A tryptophan sits in one of the helices of our target, in a site it shares with other greasy side chains and a run of histidines. The target is a Bacillales protein annotated as "Transmembrane", and we may be looking at just one domain of it.

Here is the target: MEESKIRIVEHHRKTIEFVQSLHAVSEDTWRMELGAGQWSVAEVIGHLIPWDEFVLQKRIPYLFTNEQLPKGPEAMTLNNASAFKSRNEEKSATIRQFVSVRSNLLNAIHEISNSRWKEELLIGQTRLQLYDYFNGLAEHDLHHFAQVKRVLQNN

And here is the starting design, a minibinder of 65 residues: MTIKEQLEKKFEEEGGVLTEGALFVLAQVIFNFLMNGLDDDDDDLIEKLYKRFVKEYKEYKKKQQ

Folding the sequences together gives this model.
């Protein structure tokens, strides 16, 4: 397995493990805002779900075709909808859905053959290495999870 | 160098400090690019993303005040 692929696969395994551990977090902490006027722990986890679905359904199937990659959904609309959904559902429901979708994404990434990990993709007019694409998504996770972990440590 | 590394280097060269807040905003700018791309004909990706980062980081710091 390519070194780049190993790094991305391991990130997603650790992510699933971390989010599963949030079952043990109190409801108060789960609903606690990360800062004044910012998302709660619930909203941070919840907003990742539709983005994972977009990558799984609309990016990965097209990575190695000659078709133009689909544009992402409008971020403010998607984030507002997912925040509303996560505020109105049980912690366990949000966590189960995150784990389900992220596990499917991990499997899809794992099925990308080693030789294809040296290929580039086209985002708009920009060519990226496959690793740069998935690493950018992983960094987004890590910065959000660092914020969540600080709330967990302070409560 | 990755896109992240190039933007970090540019920020530091211009006198910026890579605080946790700066790194967070940088990650968000890169994420939005990866999901939606850039809707322009300019060839300088790093410069475009850097301008967005500077704008977003300024707004981020205002909210922290």

Every structure and outcome you will meet was computed, so the verdicts reflect predicted interfaces and no measured affinity.

At the start, the binder's second helix made most of the contacts, reaching from the target's W51, the tryptophan I mentioned, past H140, H143 and H144 to R150. A script made changes to the best design so far, which I will call the template, and each new design was compared with it.

The first design combined E20W, N36F and Q64S. The binder's E20 had formed a salt bridge with the target's R150, N36 had rested on the target's G72, and Q64 had grazed its Q38. Introducing these changes lowered the predicted affinity sharply. W20 lay against Q38 and Q147, F36 against G72 and P73, and S64 held nothing consistently. The binder's F24 also lost the target's H144 and Q147. The bulky rings may have unseated the helix, but we cannot blame any single change.

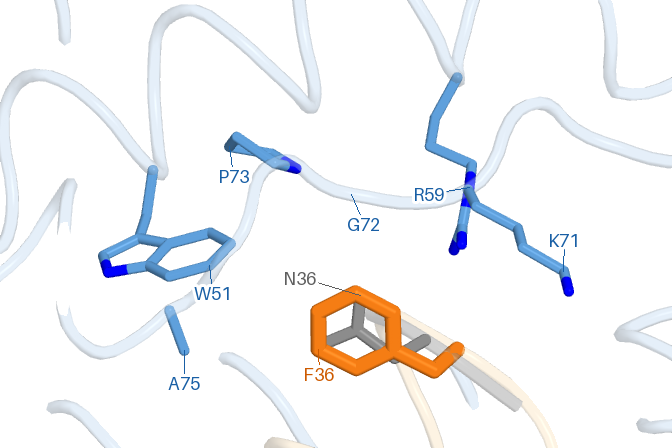
N36F beside the target's W51, G72 and P73, with the old side chain gray, the new one orange and target residues blue. Only one of the repeated predictions is pictured each time, with dashes for its possible hydrogen bonds; the description keeps to bonds found in a majority of the models.

Next came L34F. In the second helix, L34 had nestled against the target's Y133, G136 and L137, with a backbone hydrogen bond to R59. With phenylalanine engineered in, the target was predicted to find the binder a looser partner. F34 kept the hydrogen bond and reached L128 and D132, but gave up L137. The ring was probably the wrong shape for the space leucine had filled.

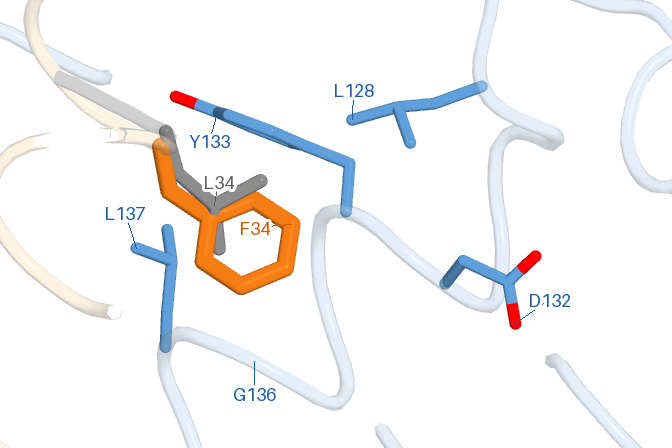
L34F among the target's L128, D132, Y133, G136 and L137.

L45H changed a third-helix leucine that had leaned on the target's T126. It was evaluated for its effect on binding, and the computed call was neutral. Histidine leaned on the same threonine, while the binder's T2 and D41 picked up the target's D132 and Q125, respectively. This spot apparently did not require an aliphatic side chain. The starting design remained the template.

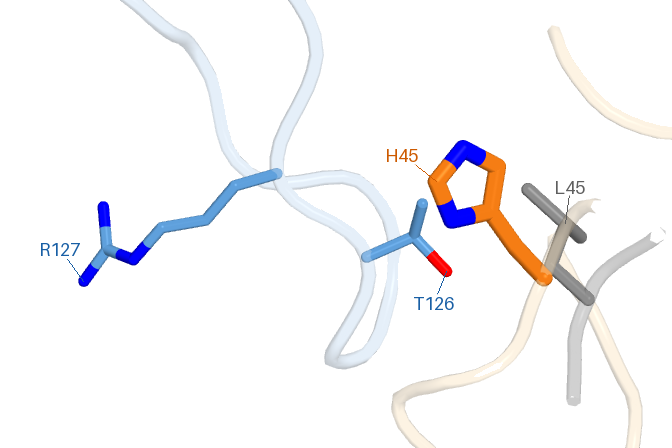
L45H next to the target's T126 and R127.

Then we had Q28M, at a second-helix glutamine that had hydrogen-bonded to the target's H140. Against the template, it was predicted to leave us with a better binder. M28 lay across both H140 and H144, and the binder's M35 added a contact with the target's Y133. Histidine rings offer flat faces as well as polar edges, and covering them with a flexible, nonpolar chain was probably worth more than the hydrogen bond. This design became the template.

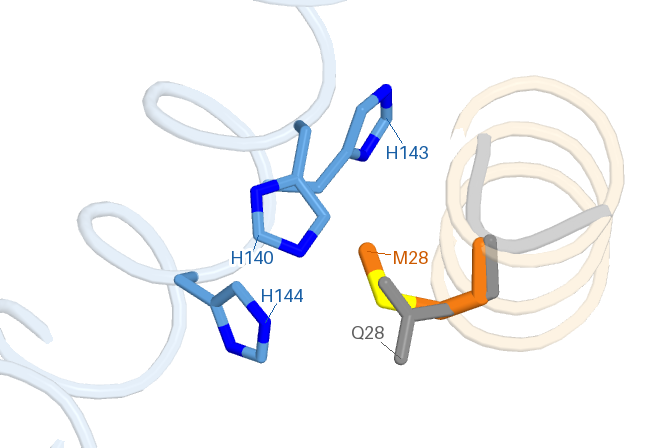
Q28M with the target's H140, H143 and H144.

T2L took us to the loop at the binder's N terminus, where threonine had only brushed the target's D132. Against the template, it likely tied on binding, by prediction. L2 met Y131 and D132, the binder's I3 gained a backbone hydrogen bond to D132, and its A27 reached the target's E139. Meanwhile the binder's F33 let go of the target's I123. Extra contact at the rim seemed to buy little, and the change was set aside.

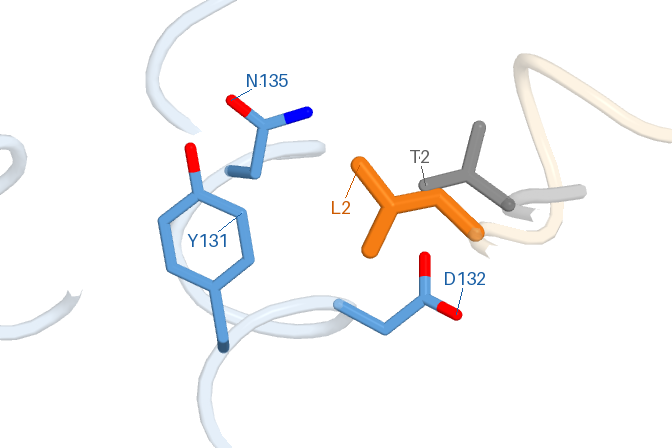
T2L near the target's Y131, D132 and N135.

E20D shortened the second-helix acid that had paired with the target's R150. When binding was modelled for this variant, the result was parity with the template. D20 made no lasting contact with the target, so the salt bridge had gone at no evident cost. An exposed ion pair competes with water, which may be why it counted for so little.

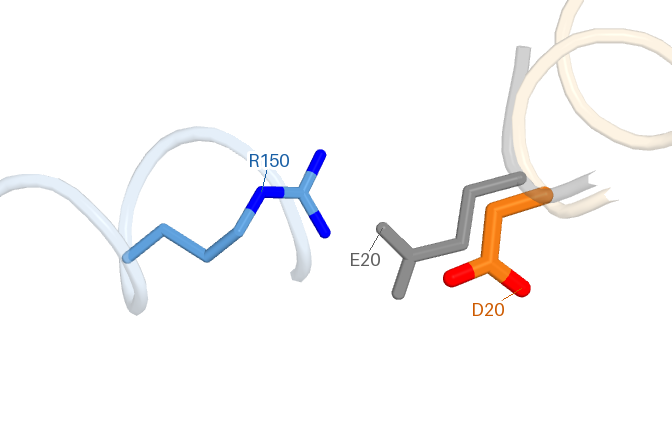
E20D and the target's R150.

L34S returned to the leucine set against the target's Y133, G136 and L137. Introducing serine cut the predicted affinity severely. S34 retained the backbone bond to R59 and touched Y133, but lost G136 and L137. Farther along, the binder's F24 and M28 both came away from the target's H144, and new contacts at the rim did not compensate. Taken with the phenylalanine result, this suggested a hydrophobic space that needed filling at about leucine's size.

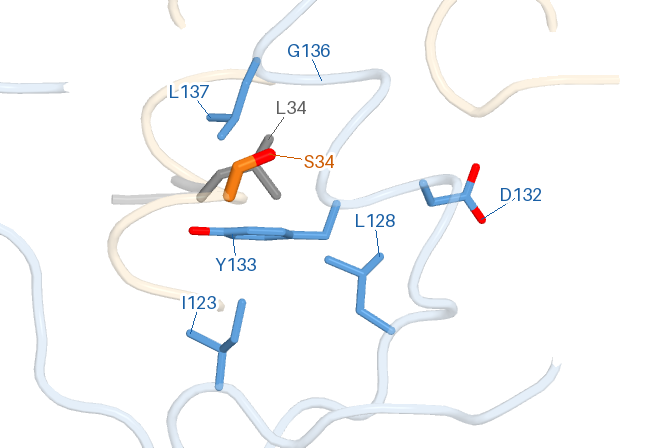
L34S with the target's Y133, G136, L137 and their neighbours.

The next design carried F24L, F31V and L34P, all in the second helix. F24 had covered the target's H143, H144 and Q147, F31 its W51, L137 and H140, and L34 the patch we just visited. With these engineered in, the target was expected to find the binder a far looser partner. The prediction could not place the binder reliably, so I have no new contacts to describe. Removing aromatic rings and putting proline in a helix could each do harm, and this design could not separate them.

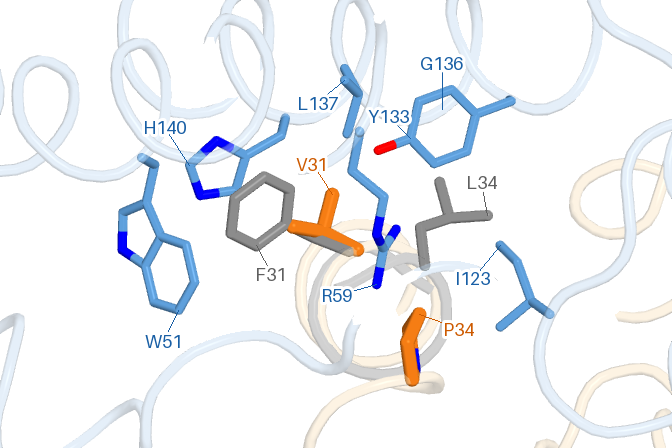
L34P and F31V, with the variant laid onto the earlier design's pose, near the target's W51, Y133, L137 and H140.

L23F enlarged a second-helix residue that had only skimmed the target's H143. Its effect on binding was evaluated, and the predicted call was neutral. The ring did no more than skim H143 either, and the binder's K4 lost the target's E139. Position 23 probably lay too far to the side for extra bulk to matter.

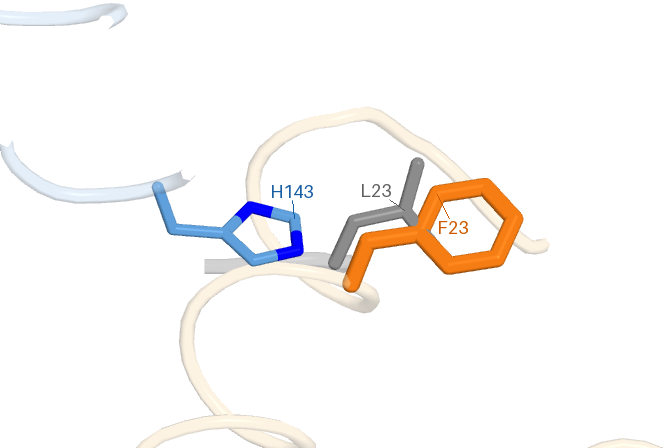
L23F beside the target's H143.

F31Y added a hydroxyl to the ring that had sat against the target's W51, L137 and H140. Against the template, the change was predicted to leave a poorer binder. Y31 touched the same residues, although the binder's M35 lost the target's Y133. The contacts alone hardly explained the drop. My inference is that the hydroxyl was crowded, or shielded from water without a good partner.

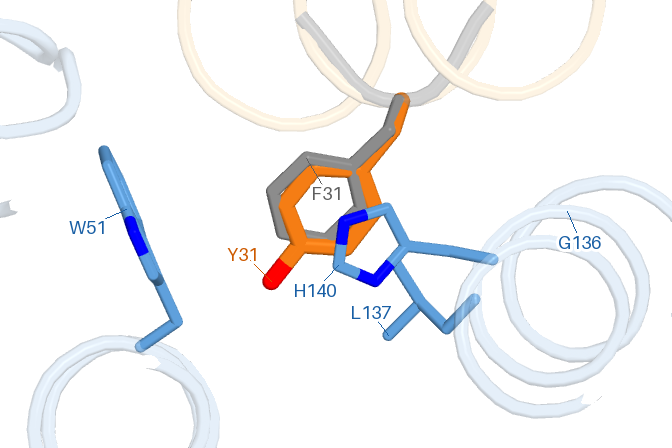
F31Y among the target's W51, G136, L137 and H140.

F31I exchanged that same ring, with its hold on W51, L137 and H140, for a branched aliphatic chain. Against the template, it likely lost on binding, and by a wide predicted margin. I31 reached only H140. The binder's F24 slipped off the target's H144 and Q147, and its M28 off H140. Being greasy was apparently not enough without the ring's reach and flat shape.

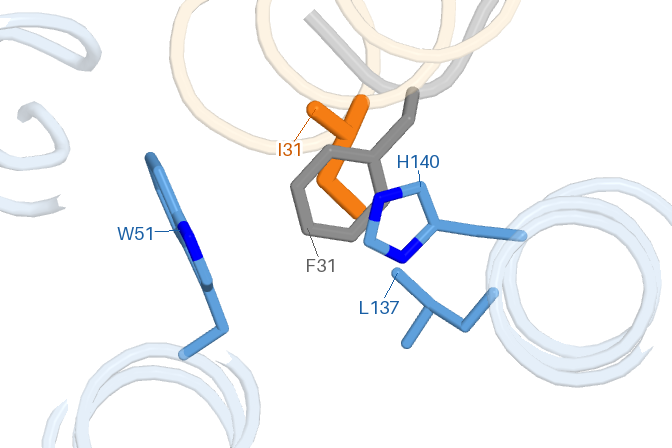
F31I with the target's W51, L137 and H140.

F31N put a small amide in place of the phenylalanine facing W51, L137 and H140. Binding was modelled for this variant too, and the result was a large loss relative to the template. No trustworthy arrangement of the complex emerged. Asparagine offered neither size nor a nonpolar face, and the substitutions here together pointed to a pocket suited to a plain aromatic ring.

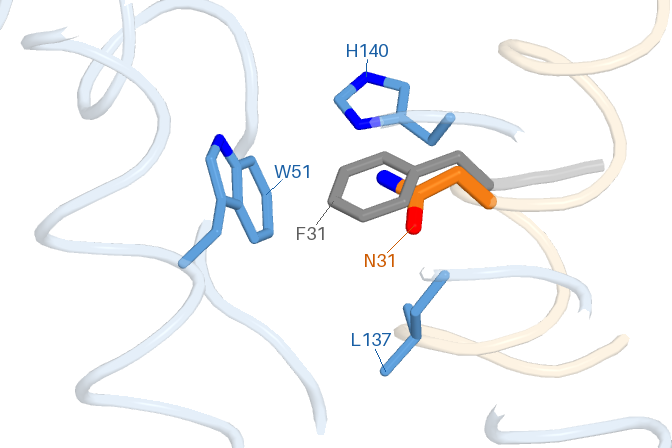
F31N and the target's W51, L137 and H140.

A27W lay one helical turn away, where a small alanine had sat against the target's H143. Introducing tryptophan greatly lowered the predicted affinity. W27 itself touched E139, H140 and H143, and the binder gained some contacts at the rim, but its F24 lost H143, H144 and Q147 altogether. The indole probably acted as a wedge where the helix needed to lie close. Notice that a residue can gain contacts while the design suffers.

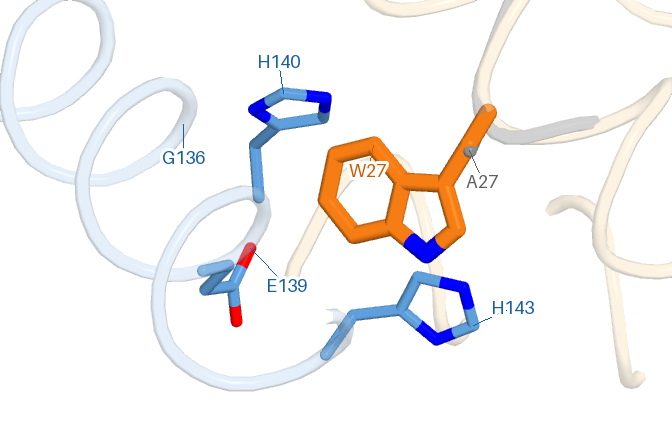
A27W near the target's E139, H140 and H143, with the old binder laid onto the new pose.

F24L then appeared by itself, replacing the ring that had spanned the target's H143, H144 and Q147. With leucine engineered in, the target was predicted to find the binder a looser partner. L24 held only H143, which the binder's L23 now touched too, while M28 lost the target's H140 and M35 its Y133. Leucine seemed too small to cover this stretch, and the effect appeared to travel along the helix.

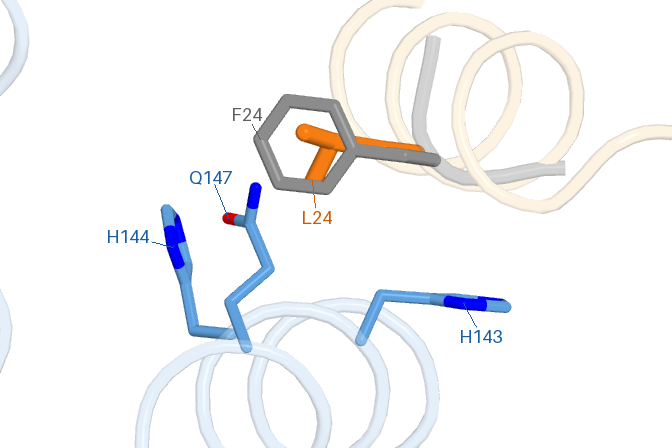
F24L against the target's H143, H144 and Q147.

T2L, L23K and N36Q arrived together. T2 had brushed the target's D132, L23 had skimmed H143, and N36, at the end of the second helix, had rested on G72. The set was evaluated for its effect on binding, and the computed call was favorable. Q36 hydrogen-bonded to the backbone of G72 and P73, while K23 still only skimmed H143. The gains seen with T2L alone returned, and the binder's F33 lost the target's I123 and L128.

Since T2L alone had tied, glutamine's longer reach to that loop was a tempting explanation, but no design isolated it. All three changes went into the new template.

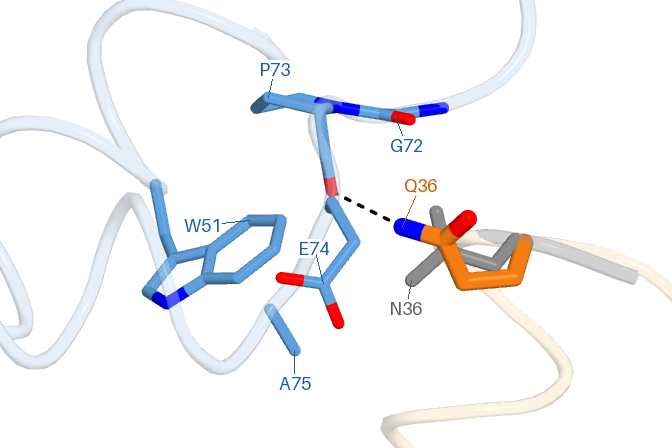
N36Q beside the target's W51, G72, P73, E74 and A75.

Another design brought E14N, L45M and K63A. E14 in the first helix and K63 in the third had made no persistent contact, and L45 had leaned on the target's T126. Against the template, these were predicted to leave binding about unchanged. M45 kept T126, N14 and A63 stayed clear of the target, and the binder's A27 lost the target's E139. Position 45 again looked tolerant, and the template stayed as it was.

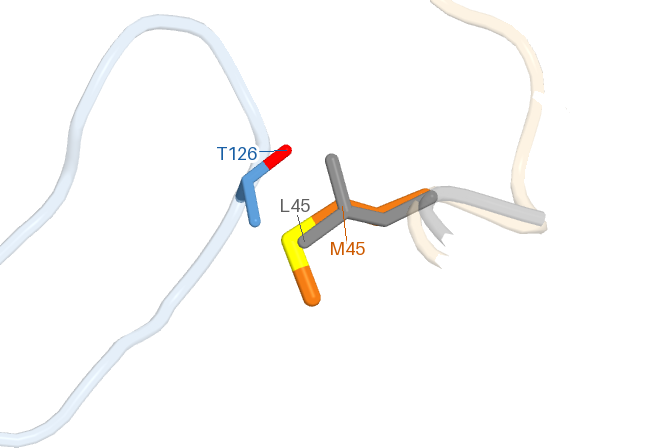
L45M next to the target's T126.

Q64N shortened a glutamine near the binder's C terminus that had grazed the target's Q38. Against the template, the prediction was a likely tie on binding. N64 grazed Q38 in turn, and A27 again lost the target's E139. Both of these contacts were probably marginal.

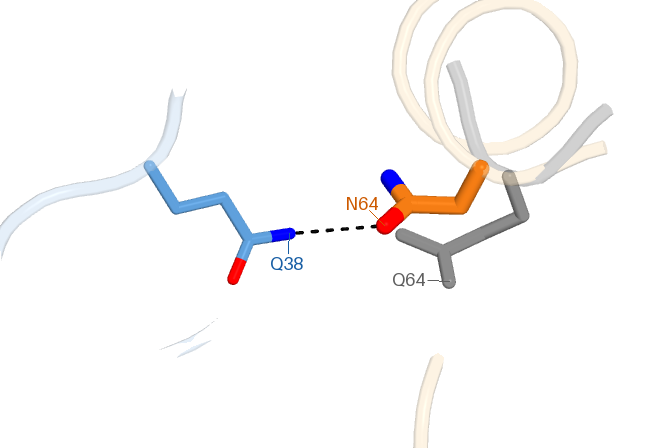
Q64N and the target's Q38.

Then came M28E, Q36N and L45A. M28 had covered the target's H140 and H144, Q36 had bonded to the backbone of G72 and P73, and L45 had leaned on T126. When binding was modelled, the result was a loss relative to the template. E28 hydrogen-bonded to both histidines, N36 merely rested on G72, and A45 still touched T126. The binder's F33 regained the target's I123, but F24 lost H144, A27 lost E139 and M35 lost Y133. The loss fitted a preference for nonpolar cover at 28 and a longer amide at 36, though the changes could not be judged separately.

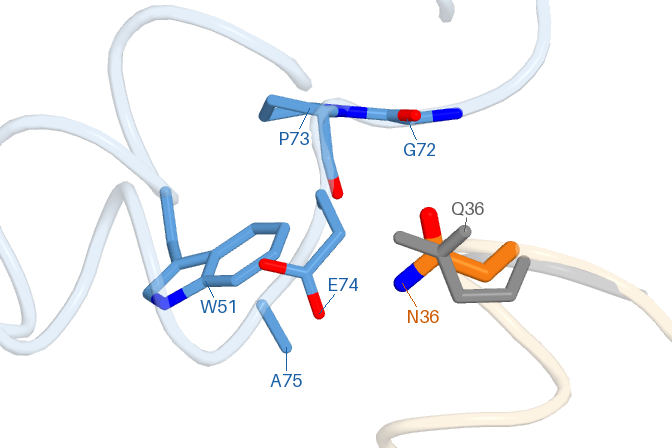
Q36N near the target's W51, G72, P73, E74 and A75.

So the best design was the template carrying Q28M together with T2L, L23K and N36Q. It was predicted to bind far better than the start, with a confidently modelled interface.

Here is its sequence: MLIKEQLEKKFEEEGGVLTEGAKFVLAMVIFNFLMQGLDDDDDDLIEKLYKRFVKEYKEYKKKQQ

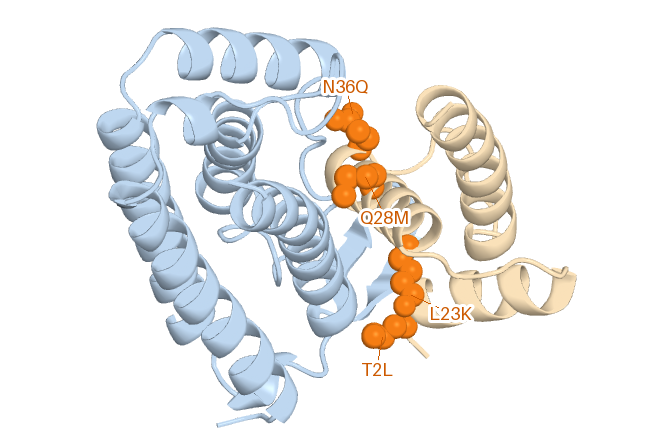
The whole final complex, with the target pale blue, the binder pale orange and the side chains that differ from the start as orange spheres.

What, then, did this target want? The predictions favored a closely seated helix with a largely nonpolar face. On the binder, that meant phenylalanine at 31 against the target's W51, L137 and H140, and leucine at 34 against Y133, G136 and L137. It meant phenylalanine at 24 and methionine at 28 over the histidines, with a small alanine at 27 between them. The binder's M35 lay against the target's W51, F54 and V55 and made backbone hydrogen bonds, but was never varied. Glutamine at 36, bonding to the target's loop backbone, was favored only in combination.

The predictions were fairly indifferent to the substitutions made singly at binder positions 2, 20, 23, 45 and 64, even the loss of a salt bridge. What they advised against was bulk at 27, a hydroxyl or a smaller side chain at 31, leucine at 24, and either a ring or a small polar residue at 34. Above all, they disfavored contacts gained at the price of that helix's fit.